# Fitting an antibody to YajD

A lysine ringed by acidic antibody side chains marks the modelled binding site on YajD, a putative HNH nuclease from Escherichia coli O6:H1. The site runs along a helix and onto nearby loops.

Target: MAIIPKNYARLESGYREKALKIYPWVCGRCSREFVYSNLRELTVHHIDHDHTNNPEDGSNWELLCLYCHDHEHSKYTEADQYGTTVIAGEDAQKDVGEAKYNPFADLKAMMNKKK

Starting antibody Fv: VH: EVQLVESGGGLVQPGGSLRLSCAASGFLVILVWMNWVRQAPGKGLEWVGEIGDEASDGTTHYAESVKGRFTISRDDSKNSLYLQMNSLKTEDTAVYYCAREDNLLVGGRLALAGLDPWGQGTTVTVSS VL: DIVMTQTPLSLSVTPGQPASISCKSSQSLLAYIGVDLLNWVLQKPGQSPQRLIYEASNRASGVPDRFSGSGSGTDFTLKISRVEAEDVGVYYCMQSYDDPTFGQGTKLEIK

The predicted pose of the binder on its target:
């Protein structure tokens, strides 16, 4: 893993601050609640996995605890690892139907409409 | 609405100590990088140091001129930033500003937008 | 440390005339995301510093369009197309590529 440049780390603070203003301090998957003293364990996950896509309404962000974020990255890394021929496991293929993300998709639609 | 207010400046003898405070409103200091910048009388701006956000575990960095003598810290419950200055020298005489490293979100793209806001400054005079 | 060098250090301008300030860095300020992390700051007499330009060429909110920033890599310029009395003050370039550092400042005065 390459050392992350400081200016890149400062960019991360930008979307993190904005996401934490929009969403409750609760993991979107396991519902664990966070406060100031453990806030660093609540991470911002880019739903489309593109850290350069940061819509102002927060539609591409969800808050995940470290455990749930790590689990999501493991699923994505396994798919990338198997490359062109891999259909990420049968469960992952059914997850491509986006059932697990429907609550966030609904939230995104509501946020866009409420504007 | 976003605002920074420094306090704690004063007159101190060489070798002495002083703690400056910076109270923030309109944003959370734990979510951003914060900076101290000073300006000696009749001189330009000089960066003093910074403290990173909670994601960076509050990492600190200092200008060589103050390293080992100055310590930056924050109190998350008071949304405040501190500068502890020890072993003060006459060349530390300056107006001290705190400033936030700003990020703007424009068209879905984040920009590293420099320091904004700045506080009004607090004056430190080191004189015998 | 990234050294920032401004020229001139002092500038006396007739109202309505243009002004130009140069800033050079000891290394490239071009960041990973393709932008130069160079800022311009103005300190008016008796006031705190205020943001003017960020990412080399973007005006901060409320900054008049007579101010423009340009340049890339190591060479940057701030231009004021028509200087007004309210533009008096000291202009600093500042890099935010790494630990921030400032140029020496350019004092702008009205003739």
């Amino acid at each position: 893993m390459a050392i992350i440049p400081k200016n890149y780390a400062r960019l991360e603070s930008g979307y993190r601050e904005k996401a934490l203003k929009i969403y409750p301090w609760v993991c979107g998957r396991c519902s664990r609640e966070f406060v100031y003293s453990n806030l660093r364990e609540l991470t911002v996950h880019h739903i489309d996995h593109d850290h350069t896509n940061n819509p102002e309404d927060g539609s591409n962000w969800e808050l995940l605890c470290l455990y749930c974020h790590d689990h999501e990255h493991s699923k994505y890394t396994e798919a990338d690892q198997y490359g062109t021929t891999v259909i990420a496991g049968e469960d992952a293929q059914k997850d491509v139907g986006e059932a697990k993300y429907n609550p966030f998709a609904d939230l995104k639609a509501m946020m866009n409409k409420k504007k | 609405e976003v605002q920074l207010v420094e306090s704690g400046g004063g007159l101190v003898q060489p070798g002495g100590s002083l703690r400056l405070s910076c109270a923030a409103s309109g944003f959370l200091v734990i979510l951003v990088w914060m900076n101290w910048v000073r300006q000696a009388p009749g001189k330009g701006l000089e960066w003093v140091g910074e403290i990173g956000d909670e994601a960076s575990d509050g990492t600190t960095h200092y200008a060589e001129s103050v390293k080992g003598r100055f310590t930056i810290s924050r109190d998350d419950s008071k949304n405040s930033l501190y500068l502890q200055m020890n072993s003060l020298k006459t060349e530390d005489t300056a107006v001290y500003y705190c400033a936030r490293e700003d990020n703007l979100l424009v068209g879905g793209r984040l920009a590293l937008a420099g320091l904004d806001p700045w506080g009004q400054g607090t004056t430190v005079t080191v004189s015998s | 440390d990234i050294v920032m060098t401004q020229t001139p250090l002092s500038l006396s301008v007739t109202p309505g005339q243009p002004a130009s300030i140069s800033c050079k860095s000891s290394q490239s300020l071009l960041a990973y995301i393709g932008v130069d992390l160079l800022n311009w700051v103005l300190q008016k007499p008796g006031q705190s510093p205020q943001r003017l330009i960020y990412e080399a060429s973007n005006r901060a909110s409320g900054v008049p369009d007579r101010f423009s920033g340009s340049g890339s890599g190591t060479d940057f310029t701030l231009k004021i197309s028509r200087v007004e009395a309210e533009d008096v003050g000291v202009y600093y370039c500042m890099q935010s590529y790494d630990d921030p550092t400032f140029g020496q400042g350019t004092k702008l005065e009205i003739k």

All structures and outcomes here are computed predictions about the interface, not measurements. Antibody residues are labelled VH or VL and numbered sequentially along each chain; unlabelled residues are the target's. Each variant is built on and compared with the reference, the best design so far.

## The helix face and its rim

Is predicted binding worse or better with VH N103F? This CDR-H3 asparagine lies against Gly14 and hydrogen-bonds through its backbone to Lys18.

Result: Slightly better, and this becomes the reference. Phenylalanine keeps both contacts and reaches Arg10. Because Gly14 lacks a side chain, it probably leaves room for a ring against the helix.

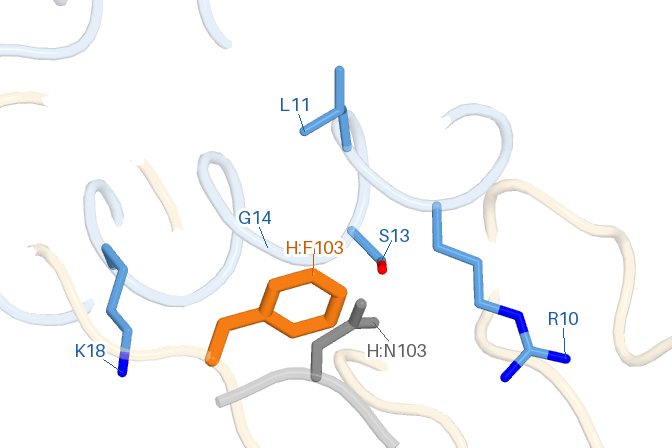
VH N103F beside Arg10, Gly14 and Lys18, with the old side chain gray, the new one orange and target residues blue. Each close-up shows one of several predicted models, with close polar atoms joined by dashes; the text follows the consensus of the predictions, so the two can differ.

Does the variant with VH S56R and VH L112Y outperform the reference? The serine has no stable partner; the leucine touches Asn7.

Result: Yes, it is predicted to bind slightly better, and both substitutions are kept. Tyrosine adds a hydrogen bond to Asn7, while arginine only grazes Arg10 and Ser13. A polar ring may suit Asn7's amide, though either substitution could be responsible.

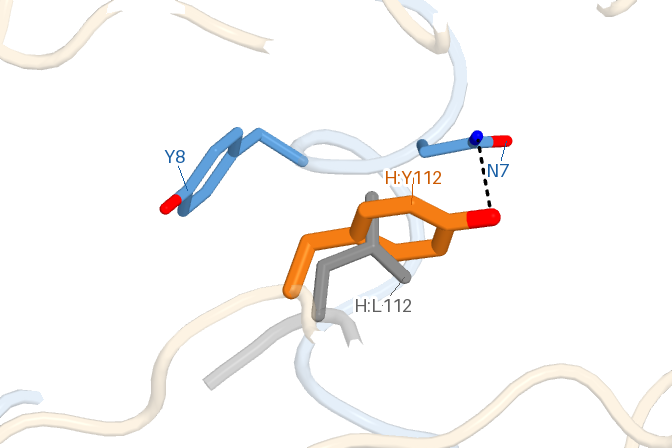
VH L112Y beside Asn7 and Tyr8.

Do VH E54W and VH D57F reduce affinity? These CDR-H2 acids form salt bridges with Arg16 and Arg40, respectively.

Result: Probably; predicted affinity seems to decrease, so the reference stands. In a shifted pose, tryptophan rests on Ser37, Leu39 and Arg40, and phenylalanine finds no lasting partner. The packing apparently fails to replace the charge pairing.

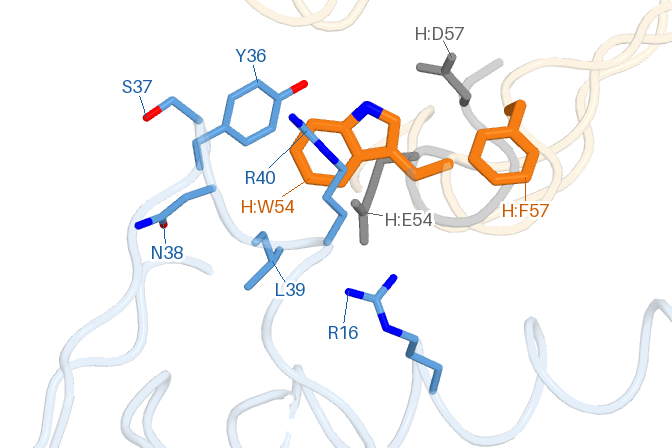
VH E54W and VH D57F near Arg16, Leu39 and Arg40.

## CDR-H1, CDR-L1 and neighbouring loops

Is predicted binding worse or better with VH W33F and VL Y32F? The tryptophan lies against Arg10, the tyrosine against Ile4.

Result: Worse, and neither is kept. VH Phe33 retains Arg10 and VL Phe32 meets Pro5 and Tyr8, but the antibody shifts and VL Asp99 loses its salt bridge to Lys6, which may contribute.

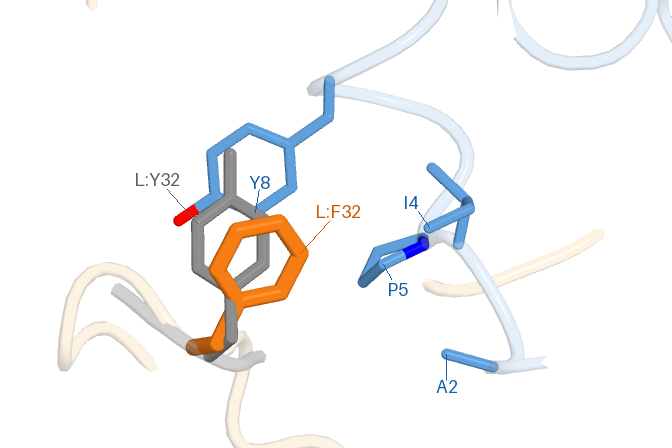
VL Y32F beside Ile4, Pro5 and Tyr8.

Does the variant with VH L31W and VL V35M outperform the reference? The leucine contacts Glu17 and Leu20, the valine Tyr8.

Result: No, it is predicted to bind far worse and is dropped. No reliable pose emerges, so crowding by the larger side chains is only a guess.

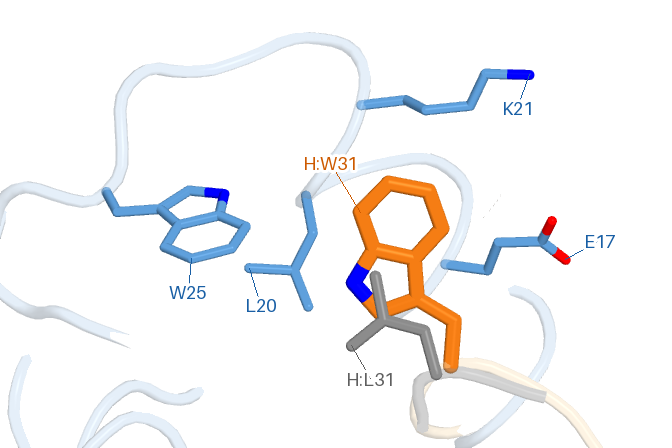
VH L31W near Glu17, Leu20 and Trp25, with the reference overlaid on the variant's pose.

Do VH E50K, VH F103Y and VL I33A reduce affinity? The glutamate pairs with Lys6 and Arg10, the phenylalanine covers Arg10, Leu11 and Gly14, and the isoleucine touches Tyr8.

Result: Yes, predicted affinity falls sharply, and the reference stays. The antibody cannot be placed with confidence. A lysine facing positive charges is a plausible cause, but is not tested alone.

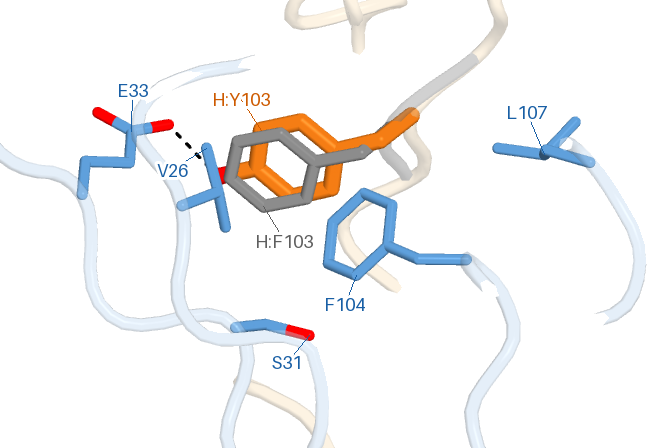
VH F103Y near Val26, Glu33 and Phe104, with the reference overlaid on the variant's pose.

Is predicted binding worse or better with VH L31I, VH W33F and VL L37A? VH Leu31 touches Glu17 and Leu20, VH Trp33 touches Arg10, and VL Leu37 meets Pro5 and Tyr8.

Result: Far worse, with no dependable pose, and none is retained. Trimming side chains on both chains may remove too much packing at once.

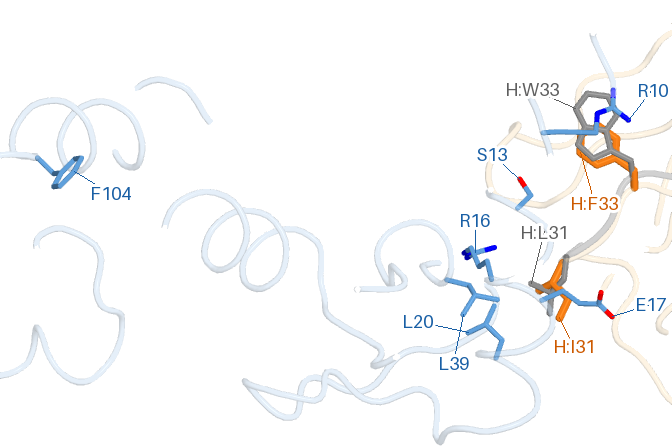
VH L31I and VH W33F near Arg10, Glu17 and Leu20.

## CDR-H3 and the charged contacts

Does the variant with VH F103S, VH L104D and VH L110N outperform the reference? VH Phe103 and VH Leu110 together cover Arg10, Leu11, Gly14, Tyr15 and Lys18, while VH Leu104 brushes Lys18.

Result: No, predicted binding is far weaker, and the variant is discarded. Its placement is uncertain, but small polar groups probably make a poor cover for this partly hydrophobic helix face.

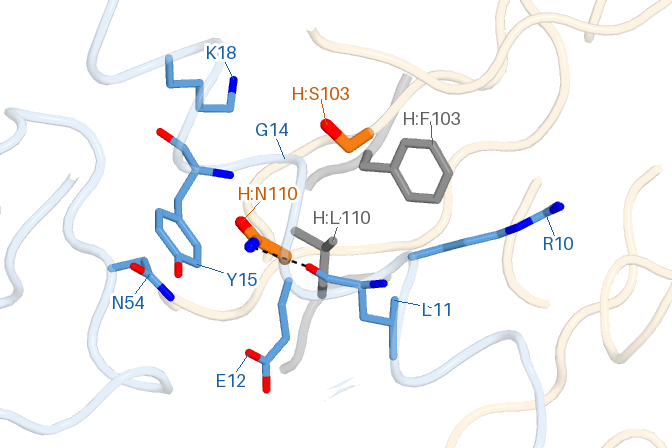
VH F103S and VH L110N near Leu11, Gly14 and Tyr15.

Does VH L104E reduce affinity? The leucine makes only glancing contact with Lys18.

Result: No, predicted affinity seems steady, and the reference is unchanged. Glutamate finds no stable partner, even with Lys18 nearby. As the pose shifts, VH Arg100 pairs with Glu17 and some packing is lost elsewhere, changes that may cancel.

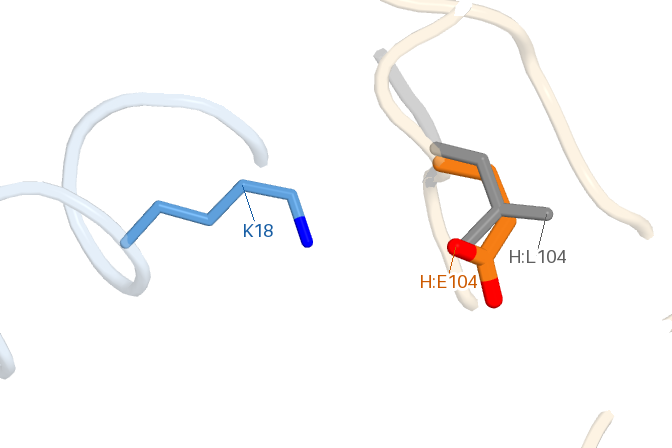
VH L104E beside Lys18.

Is predicted binding worse or better with VH W33F, VH E101D and VL L37A? The tryptophan rests on Arg10, the glutamate forms a salt bridge with it, and the leucine contacts Pro5 and Tyr8.

Result: Probably worse, so none is kept. Phenylalanine touches Arg10 and Ser13, but aspartate loses the bridge and alanine hardly reaches Tyr8. The shorter side chains may lack the necessary reach.

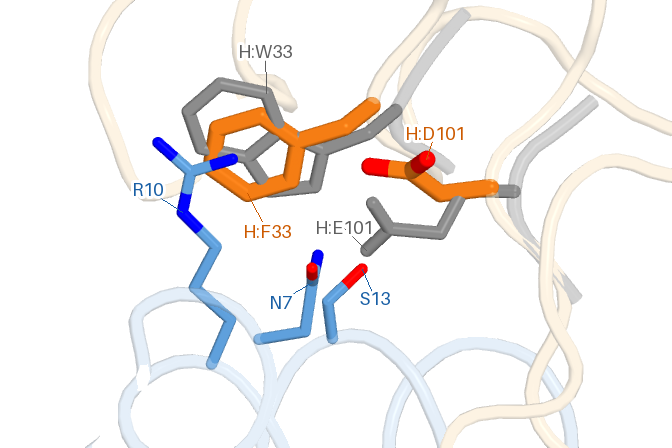
VH W33F and VH E101D beside Asn7, Arg10 and Ser13.

Does the variant with VH L105M and VL D99Q outperform the reference? The leucine sits among Lys18, Asn54 and Glu56; the aspartate pairs with Lys6.

Result: No, they are predicted to perform alike, and the reference stays. Methionine adds Pro55 and Trp61 in a shifted pose, while glutamine lets go of Lys6. Extra packing may offset salt bridges lost here and elsewhere.

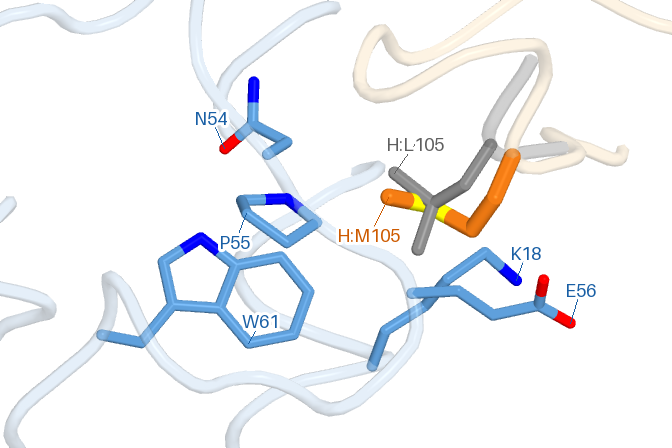
VH L105M near Asn54, Pro55 and Trp61, with the reference overlaid on the variant's pose.

Do VH L31N and VL D99Y reduce affinity? The leucine lies against Glu17 and Leu20, and the aspartate bridges to Lys6.

Result: Yes, predicted affinity drops steeply, and both are rejected. No trustworthy pose is available, but giving up a hydrophobic contact and a charge pair together could explain it.

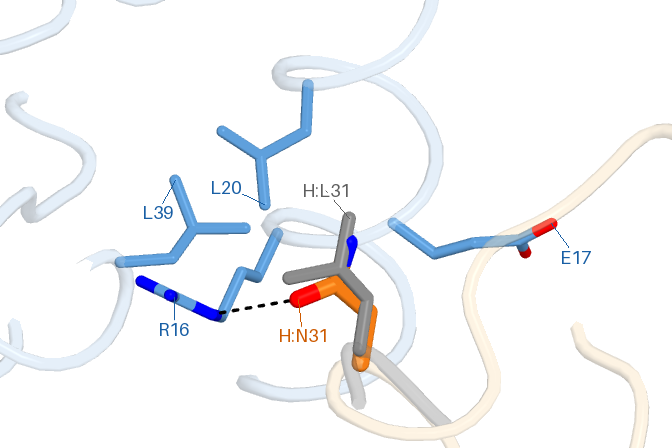
VH L31N near Glu17 and Leu20, with the reference overlaid on the variant's pose.

Is predicted binding worse or better with VH E50D and VH R109V? The glutamate pairs with Lys6 and Arg10; the arginine hydrogen-bonds to Tyr8.

Result: Neither; it is about unchanged, and the reference stands. The pose shifts, yet aspartate keeps both bridges, while valine only skims Thr52. Charge seems to matter more than length at VH position 50.

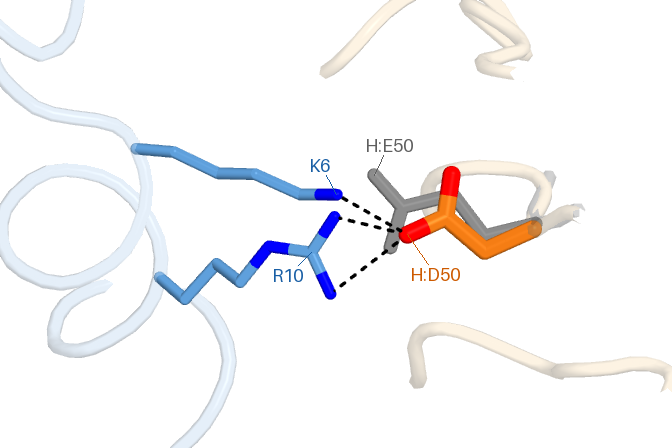
VH E50D beside Lys6 and Arg10, with the reference overlaid on the variant's pose.

Does the variant with VH W33Q and VL D98K outperform the reference? The tryptophan lies on Arg10, and the aspartate scarcely reaches Lys6.

Result: No, it underperforms in predicted binding and is set aside. Glutamine hydrogen-bonds to Arg10 and the lysine's backbone to Asn7, but CDR-H3 loses contacts with Asn54 and Lys18. The new bonds apparently do not repay those losses.

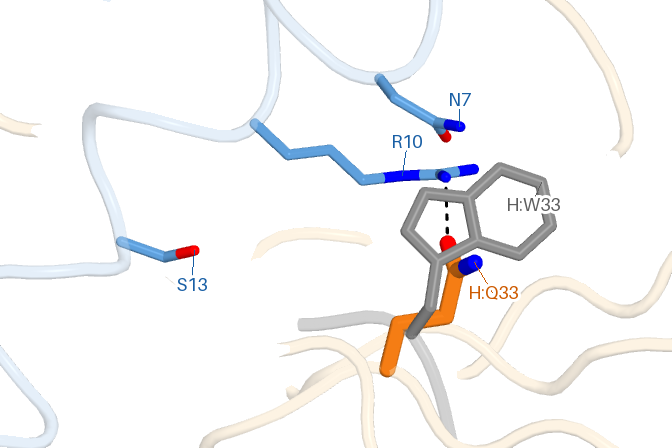
VH W33Q beside Asn7, Arg10 and Ser13.

## The target's Asn54 and Tyr36 loops

Do VH G26I and VH G108S reduce affinity? VH Gly26 has no regular partner, while VH Gly108 shares a backbone-to-backbone hydrogen bond with Asn54.

Result: Yes, predicted affinity seems to decrease, so both glycines stay. Serine keeps that bond and adds Asn53 and Pro55; isoleucine grazes Leu107. However, CDR-H1 loses packing against Leu20, Trp25 and Tyr36, which may outweigh the gains.

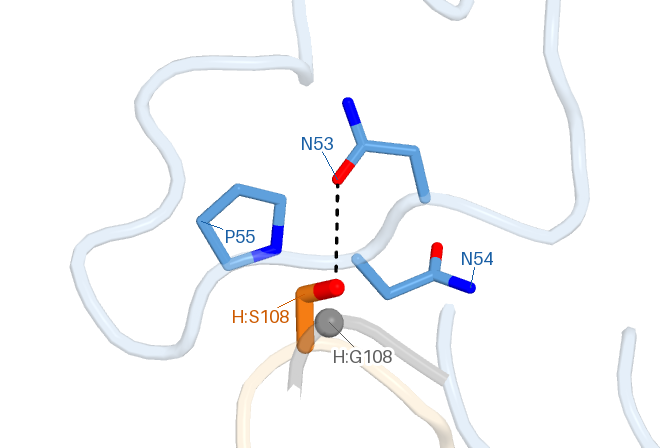
VH G108S beside Asn53, Asn54 and Pro55.

Is predicted binding worse or better with VH I30V, VH W33E and VH D53S? The isoleucine touches Tyr36, the tryptophan touches Arg10, and the aspartate hydrogen-bonds to Ser13.

Result: Far worse, and none is kept. The pose is too uncertain for contacts to explain why, although losing the broad tryptophan ring is one candidate.

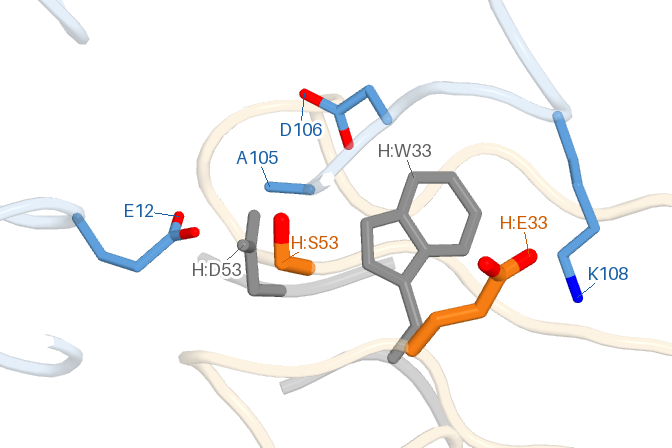
VH W33E and VH D53S near Glu12, Asp106 and Lys108, with the reference overlaid on the variant's pose.

Does the variant with VH I30G, VH L31I and VH W33F outperform the reference? The isoleucine meets Tyr36, the leucine Glu17 and Leu20, and the tryptophan Arg10.

Result: No, it is predicted to underperform, and the reference remains. In a shifted pose, glycine's backbone bonds to Tyr36, the new isoleucine keeps the leucine's partners, and phenylalanine touches Arg10 and Ser13. Reduced bulk at VH positions 30 and 33 may loosen the fit.

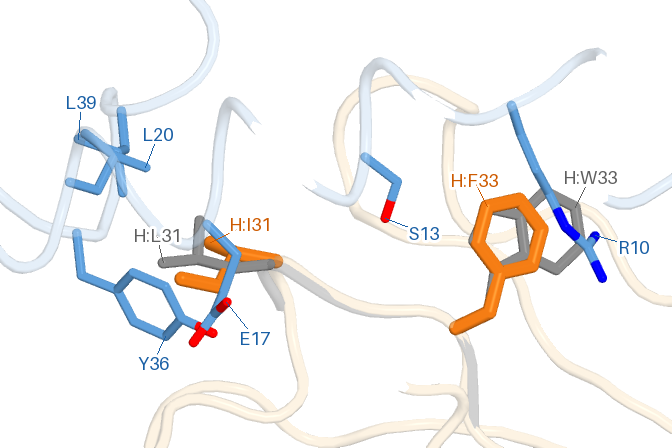
VH L31I and VH W33F near Arg10, Glu17 and Leu20, with the reference overlaid on the variant's pose.

## CDR-H2 and its surroundings

Do VH L31I, VH G52Y and VL Y32F reduce affinity? The leucine contacts Glu17 and Leu20, the glycine has no stable partner, and the tyrosine touches Ile4.

Result: No, predicted affinity increases greatly, and this becomes the reference. Isoleucine keeps the same partners, VH Tyr52 brushes Lys6, and VL Phe32 meets Asn7, Tyr8 and Leu11. The pose shifts, bringing VH Trp33 against Lys6, Ala9 and Ser13, which may explain the gain.

VH L31I and VL Y32F previously appeared only alongside VH W33F, so their value may depend on keeping the tryptophan. VH G52Y is also new, however, and no single substitution can take the credit.

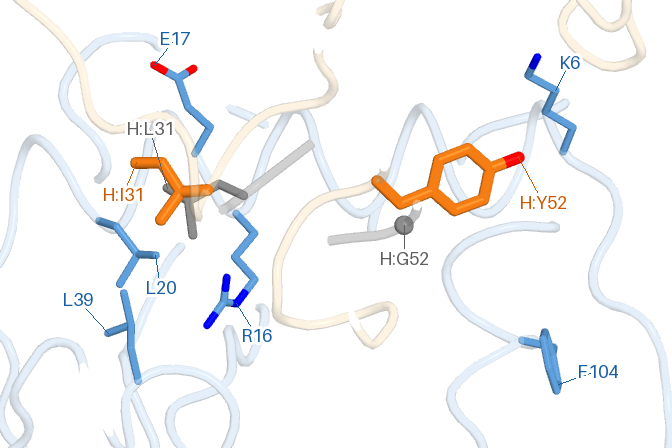
VH L31I and VH G52Y near Lys6, Glu17 and Leu20.

Is predicted binding worse or better with VH E54D and VL P100I? In the current reference, the glutamate rests on Arg40 without bridging to Arg16, and the proline grazes Lys6.

Result: Better, and both are kept. Aspartate still lies against Arg40, hydrogen-bonds to its backbone and forms a salt bridge with Arg16. Isoleucine only brushes Arg10. The shorter acid plausibly fits this pose better, though the substitutions are not tested separately.

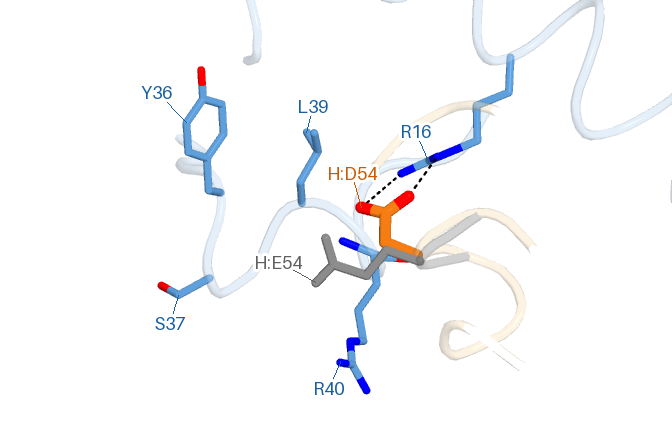
VH E54D beside Arg16 and Arg40.

## The whole interface

This last variant is the best overall, predicted to bind far better than the start. It carries VH L31I, G52Y, E54D, S56R, N103F and L112Y, with VL Y32F and P100I.

Final design: VH: EVQLVESGGGLVQPGGSLRLSCAASGFLVIIVWMNWVRQAPGKGLEWVGEIYDDARDGTTHYAESVKGRFTISRDDSKNSLYLQMNSLKTEDTAVYYCAREDFLLVGGRLAYAGLDPWGQGTTVTVSS VL: DIVMTQTPLSLSVTPGQPASISCKSSQSLLAFIGVDLLNWVLQKPGQSPQRLIYEASNRASGVPDRFSGSGSGTDFTLKISRVEAEDVGVYYCMQSYDDITFGQGTKLEIK

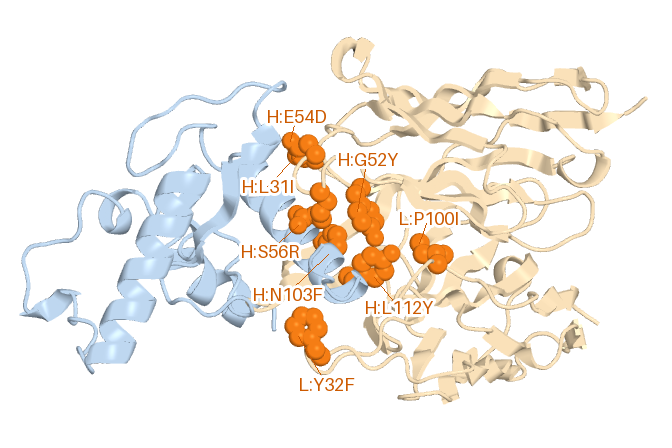
The final complex, with the target pale blue, the antibody pale orange and side chains that differ from the start as orange spheres.

The predictions favor acids facing YajD's basic residues: VH Glu50 and VL Asp99 at Lys6, VH Glu101 at Arg10, VH Asp53 and VH Asp54 at Arg16, and VH Asp57 at Arg40. VH Arg56 supplies the opposite charge for Glu12.

Along the helix, they favor aromatic rings at VH 33, 52, 103 and 112 and VL 32, with aliphatic side chains at VH 31, VH 110 and VL 37. At the edges, VH Leu28 covers Trp25 and Tyr36, while VH Leu105 and the VH Gly108 backbone hold the Asn54 loop.

They argue against replacing VH Trp33, making VH 103 and 110 small and polar, or exchanging the CDR-H2 acids for basic or aromatic residues. These cautions come from combined substitutions, so each remains an inference.